# Nanobody design against a Barstar domain-containing protein

The target is a Barstar (barnase inhibitor) domain-containing protein from Pseudomonadota.

Target sequence: MNFRYLNERPHVFLDEVFFVQVDPGITDKTDLFNFYYRAMWFPGYFGFNWDAMYDFLCDISWIKKRRILIIHNGLPGMEVNDMGKYFSVLNDVCDSWNGKNHSLHDFQVYFDFTDKDVVEKFIVRK

Starting nanobody, numbered sequentially along the chain: QVQLQESGGGLVQAGGSLRLSCAASGSLSLDDILGWYRQAPGKQREFVAISIDEAKYYAGSVKGRFTISRDNAKNTVYLQMNSLEPEDTAVYYCNVFQDDDDYWGQGTQVTVSA

All structures here are modelled, so every effect on binding is a prediction rather than a measurement.

## Candidate 1: I to V at position 33, D to S at position 102

The binder's I33, in CDR1, packs against target V80, F122 and R125, while its D102, in CDR3, sits near the like charge of target E79. Computed binding goes up, and both substitutions enter the running best. V33 keeps only the V80 contact, and S102 has no steady partner. Relief of charge repulsion is a plausible reason, though neither substitution is tested alone.

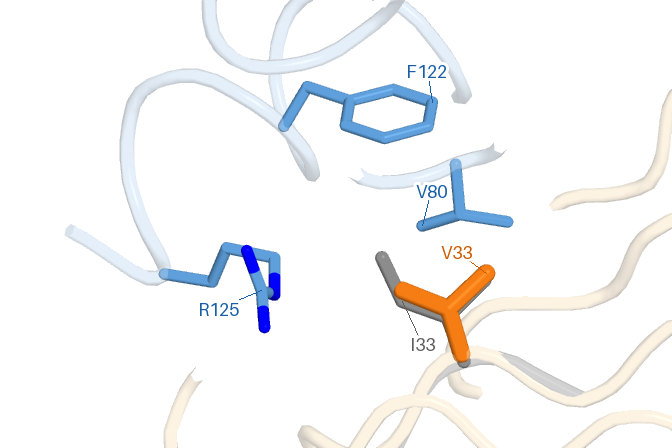
I to V at position 33 beside target V80, F122 and R125, with the old side chain gray, the new one orange and target residues blue. Dashes in these pictures mark polar contacts in a single prediction; the text follows the consensus of the predictions, so the two can differ.

## Candidate 2: K to T at position 56

K56, in the binder's CDR2, only grazes target V118. The substitution is predicted to be neutral and is not kept. Threonine brushes V118 just as lightly, suggesting that this side chain contributes little.

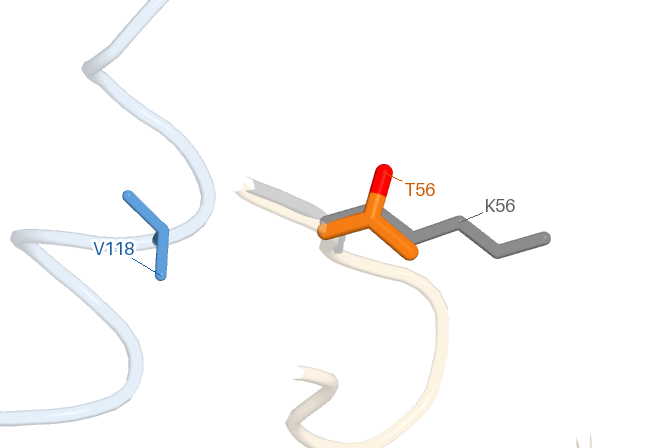
K to T at position 56 beside target V118.

## Candidate 3: K to I at position 56, Y to V at position 57

Next to the peripheral K56, the binder's Y57 lies against target L75, D115 and V118 and hydrogen-bonds to the L75 backbone. The candidate comes out far behind in the prediction, with no reliable placement on the target. Since position 56 tolerates threonine, the likelier cause is valine, which has neither tyrosine's reach nor its hydroxyl.

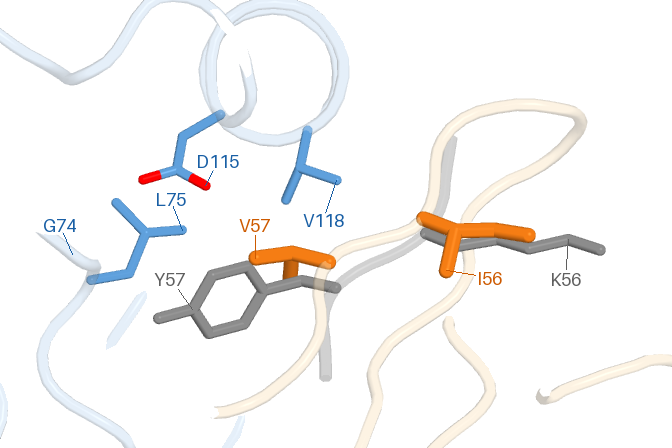
Y to V at position 57 and K to I at position 56, with target G74, L75, D115 and V118.

## Candidate 4: E to D at position 54, F to L at position 97

The binder's E54, in CDR2, has no lasting target contact, and its F97, in CDR3, rests on target V80 and N81. The modelled interface improves, and both substitutions are carried forward.

D54 forms a salt bridge with target K121, despite lying near the negative target D117. L97 keeps both contacts and adds target R125. Elsewhere, the backbone of binder D31 hydrogen-bonds to R125, and binder V33 and Y37 gain packing on target F122 and M78, respectively. Charge pairing and a closer fit may both contribute.

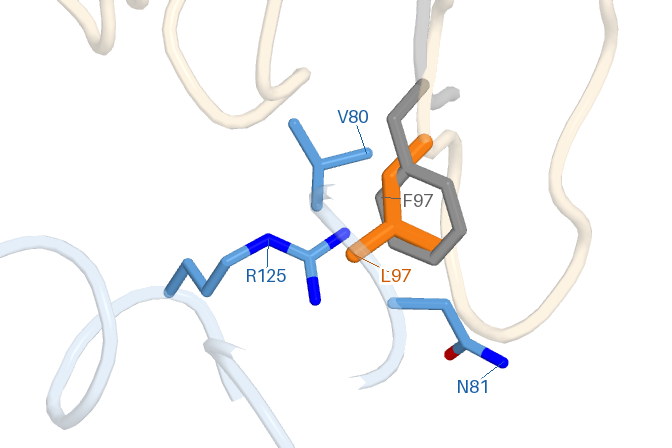
F to L at position 97 beside target V80, N81 and R125.

## Candidate 5: V to T at position 33, A to R at position 55

Binder V33 now touches target V80, F122 and R125, while A55, in CDR2, nestles against target D117, V118 and K121. This pair is predicted to be strongly deleterious, and no convincing complex emerges. Threonine brings polarity to a largely hydrophobic patch, and arginine may overfill the space that alanine occupies; either could be responsible.

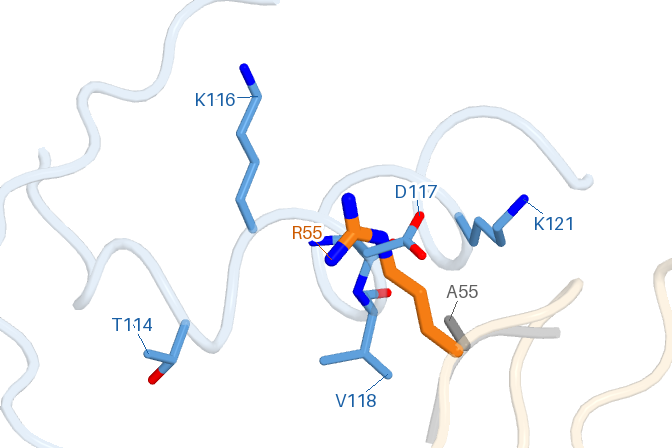
A to R at position 55, laid onto the earlier design's pose, near target D117, V118 and K121.

## Candidate 6: A to R at position 55, N to P at position 95

Binder A55 sits against target D117, V118 and K121, and N95, at the base of CDR3, lightly touches target E79 and V80. Computed binding goes down sharply, leaving the nanobody's position uncertain. A second loss with arginine strengthens the suspicion of crowding, but proline removes a backbone hydrogen-bond donor and could itself distort the binder.

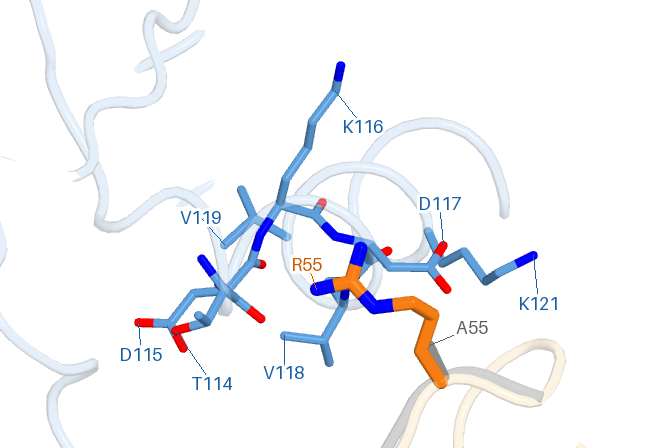
A to R at position 55, overlaid on the earlier design's pose, with target residues including D115, D117, V118 and K121.

## Candidate 7: D to N at position 53, Y to N at position 57

In the binder's CDR2, D53 makes a salt bridge with target K121, and Y57 spans target L75, D115 and V118. The candidate is expected to be a weaker binder and is set aside. N53 still touches K121 but lacks the charge for a salt bridge. N57 retains only V118 and loses the hydrogen bond to L75. Both losses could matter.

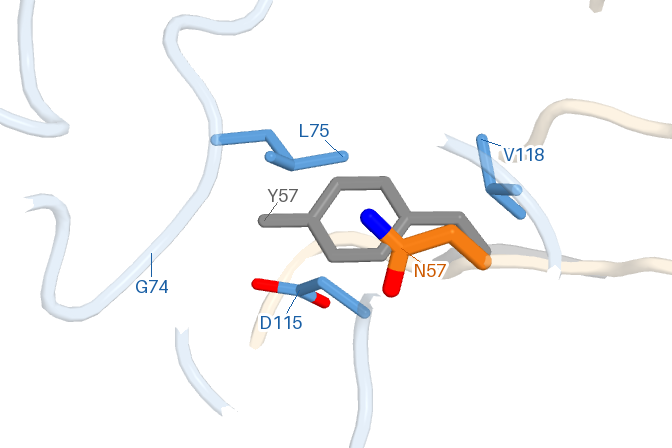
Y to N at position 57 with target G74, L75, D115 and V118.

## Candidate 8: A to E at position 55, L to I at position 97

Binder A55 contacts target D117, V118 and K121, while L97 lies on target V80, N81 and R125. The pair falls far behind in the prediction and yields no dependable binding arrangement. Glutamate would add bulk and negative charge beside D117, while isoleucine branches closer to the backbone than leucine and may fit differently. Their effects cannot be separated.

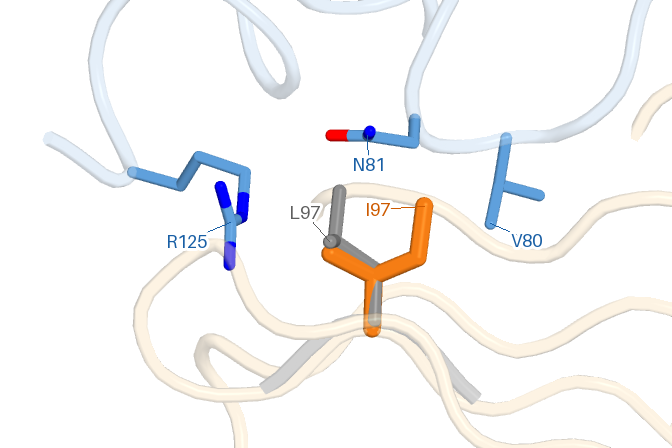
L to I at position 97, laid onto the earlier design's pose, beside target V80, N81 and R125.

## Candidate 9: Y to E at position 57, D to E at position 100

Binder Y57 covers target L75, D115 and V118, and D100, in CDR3, forms a salt bridge with target K126. The modelled interface deteriorates severely. E57 gives up tyrosine's contacts and places a negative charge near D115, while E100 loses the salt bridge and merely skims target N81. Worse electrostatics at both sites is a reasonable explanation.

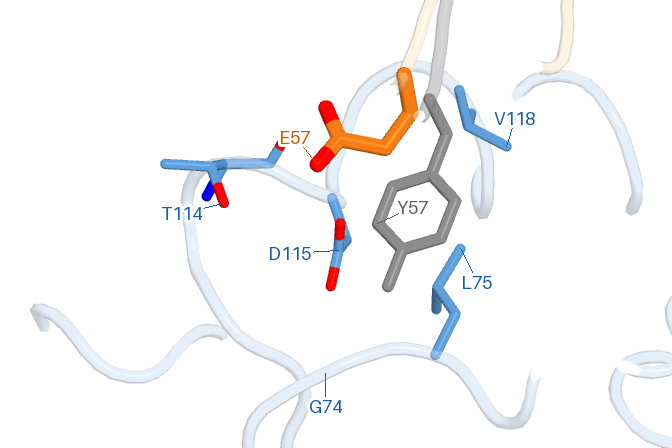
Y to E at position 57 with target G74, L75, T114, D115 and V118.

## Candidate 10: L to Q at position 97, D to N at position 99

Both residues are in the binder's CDR3: L97 packs against target V80, N81 and R125, and the backbone of D99 hydrogen-bonds to R125. A much weaker binder is expected, with no trustworthy docked structure. Glutamine makes a hydrophobic contact polar, and asparagine removes a negative charge near the arginine, so either might unsettle the loop.

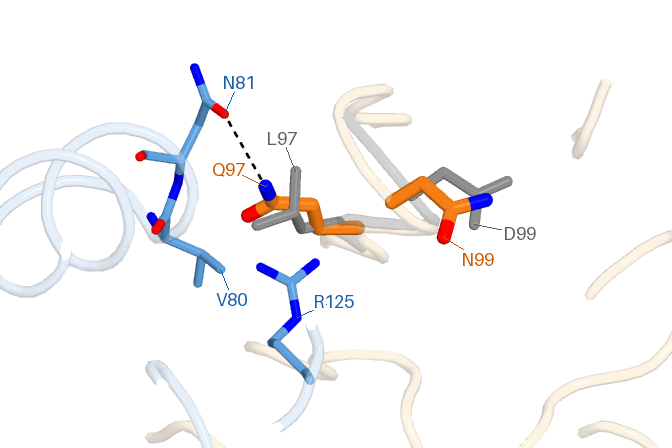
L to Q at position 97 and D to N at position 99, with target V80, N81 and R125.

## Candidate 11: Y to F at position 57, D to I at position 99

Binder Y57 hydrogen-bonds to the backbone of target L75, alongside its packing contacts, and binder D99 bonds through its own backbone to target R125. Computed binding goes down steeply, and the model cannot place the nanobody with assurance. Phenylalanine keeps the ring without the hydroxyl, hinting that a polar group matters here, although isoleucine could equally disrupt CDR3.

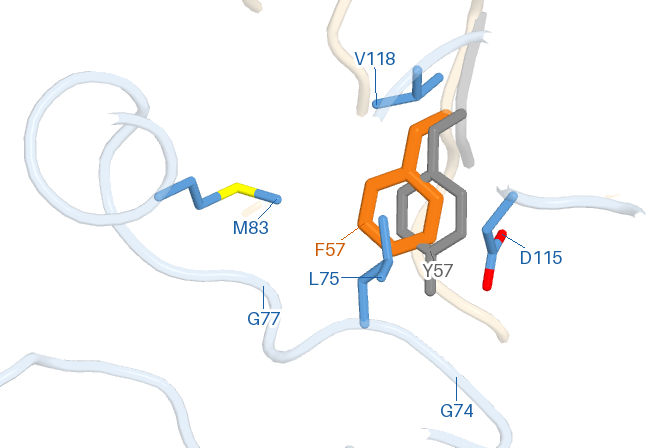
Y to F at position 57 with target residues including L75, M83, D115 and V118.

## Candidate 12: Y to S at position 57

This time binder Y57, which meets target L75, D115 and V118, changes alone. The candidate comes out ahead in the prediction and becomes the running best. S57 gives up L75 but hydrogen-bonds to D115 and still touches V118, and binder I52 gains contact with V118. The ring is therefore dispensable in the model. A short side chain with a well-placed hydroxyl seems to let CDR2 settle against this helix.

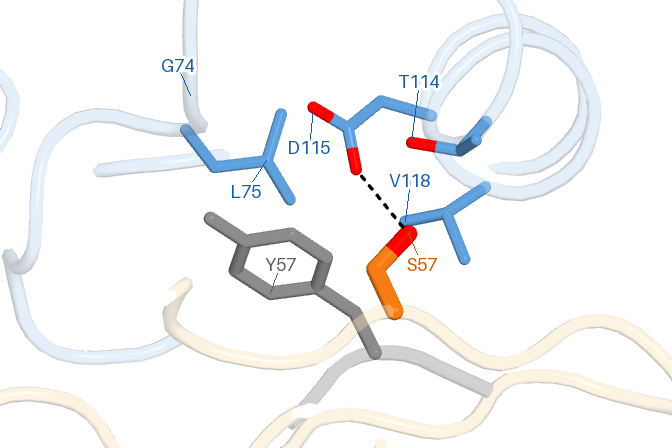
Y to S at position 57 with target G74, L75, T114, D115 and V118.

## Candidate 13: V to T at position 33, I to L at position 52

Binder V33 rests on target V80, F122 and R125, and I52, in CDR2, on target V118, K121 and R125. The combination is predicted to be highly deleterious.

T33 keeps V80 and F122 and hydrogen-bonds to R125, while L52 trades V118 for F122. Binder N95 also loses its packing on V80, and binder L97 its packing on R125. The new hydrogen bond apparently cannot offset the altered packing, though neither substitution can be singled out.

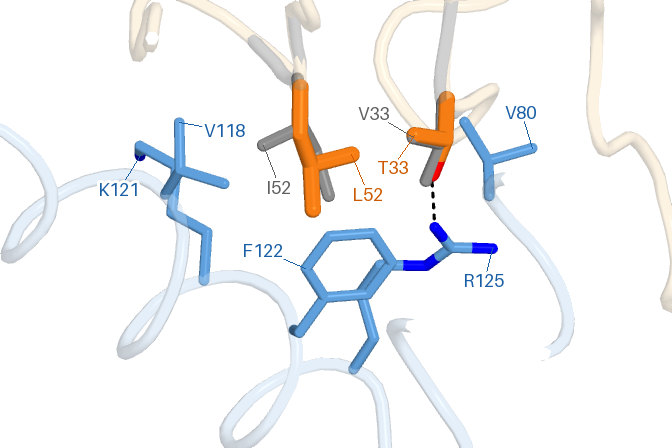
I to L at position 52 and V to T at position 33, with target V80, V118, K121, F122 and R125.

## Candidate 14: S to L at position 57, D to Q at position 100

Binder S57 hydrogen-bonds to target D115 and touches V118, whereas binder D100 now only brushes target N81. The modelled interface deteriorates markedly. L57 reaches target L75 and V118 but cannot make the hydrogen bond, and Q100 remains marginal. Binder I50 and I52 both lose V118, and N95 loses target V80. Leucine may wedge CDR2 away from the helix, although the charge lost at position 100 could also count.

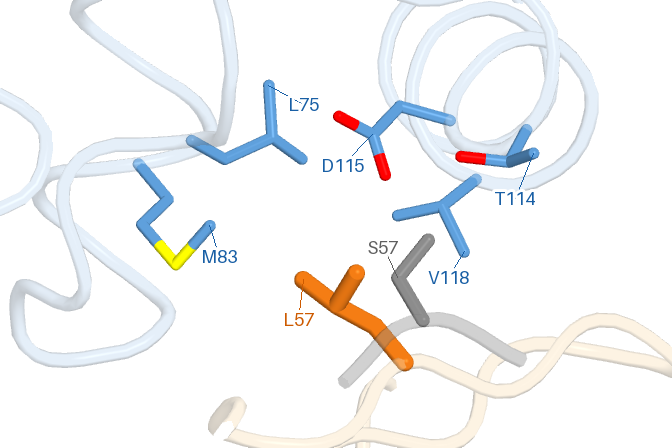
S to L at position 57 with target L75, M83, T114, D115 and V118.

## Candidate 15: L to S at position 28, L to V at position 34

Neither of these CDR1 leucines in the binder has a steady target contact. The pair is predicted to be beneficial and joins the running best. S28 stays out of contact and V34 only grazes target V80, so their own contacts do not explain the gain.

The effect may be indirect, through loop shape. Binder D32 gains a salt bridge with target R125, I52 packs on target F122, and S102 on target E79. Hydrogen bonds are lost from binder D31 to target R125, from Y37 to the target V80 backbone, and from Q44 to target T27.

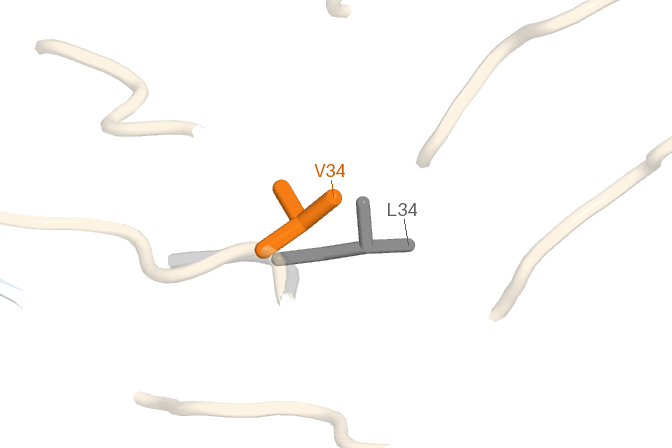
L to V at position 34, with no target residue close enough to be drawn.

## Candidate 16: S to H at position 57, S to R at position 102

Binder S57 engages target D115 and V118, while binder S102 now packs on target E79 and N81 and hydrogen-bonds to both the backbone and side chain of N81. The candidate comes out far behind in the prediction, without a credible bound position. Both replacements are much larger than serine and may break these short-range bonds, even though arginine could in principle pair with E79.

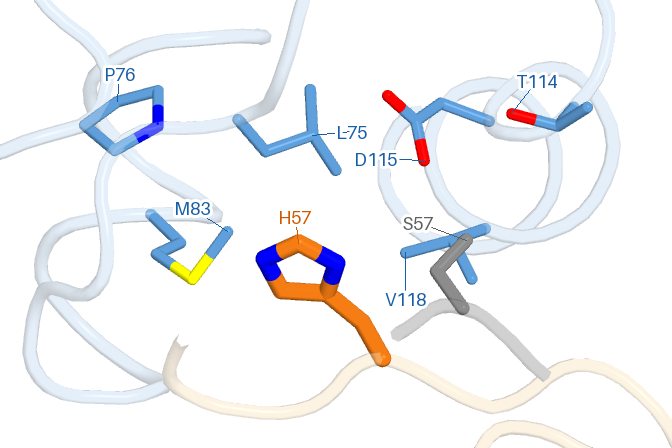
S to H at position 57 with target residues including L75, T114, D115 and V118.

## The resulting design

Candidate 15 is the best overall and is expected to be a much stronger binder than the start, with a confidently modelled interface. It carries S28, V33, V34, D54, S57, L97 and S102.

Final sequence: QVQLQESGGGLVQAGGSLRLSCAASGSSSLDDVVGWYRQAPGKQREFVAISIDDAKSYAGSVKGRFTISRDNAKNTVYLQMNSLEPEDTAVYYCNVLQDDDSYWGQGTQVTVSA

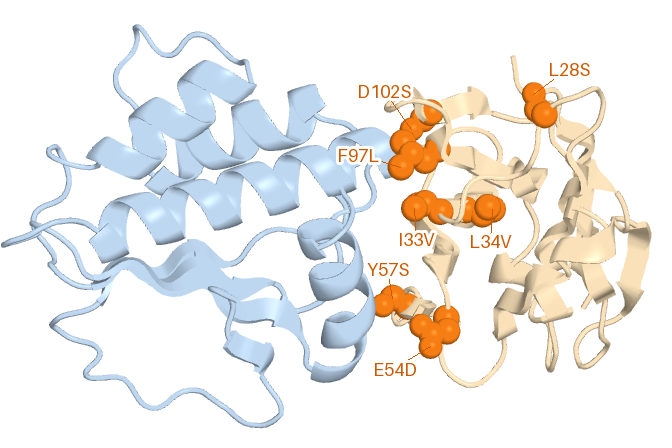
The whole final complex, with the target pale blue, the binder pale orange and side chains that differ from the start as orange spheres.

## What this target wants from a binder

The predictions favor hydrophobic packing on target V80, V118 and F122, supplied by binder V33, I50 and I52. They also favor acidic residues facing the nearby positive charges: binder D53 and D54 at target K121, and binder D31 and D32 at target R125.

Beside target D115 and D117, small side chains fare best: serine at binder position 57 for its hydrogen bond, and alanine at 55. Around target E79 and N81, the models favor neutral hydrogen-bonding partners such as binder N95, S102 and W104, with L97 packed alongside. Framework residues complete the surface, with binder Y37 bonding to the target M78 backbone and F47 covering target L75, G77 and M83.

The predictions argue against bulky charged residues at binder position 55, threonine at 33, and acidic side chains facing target E79 or D115. Position 57 also fares poorly with purely hydrophobic replacements. These cautions come from paired substitutions, so they are less certain than the computed benefit of serine at 57, which is tested alone.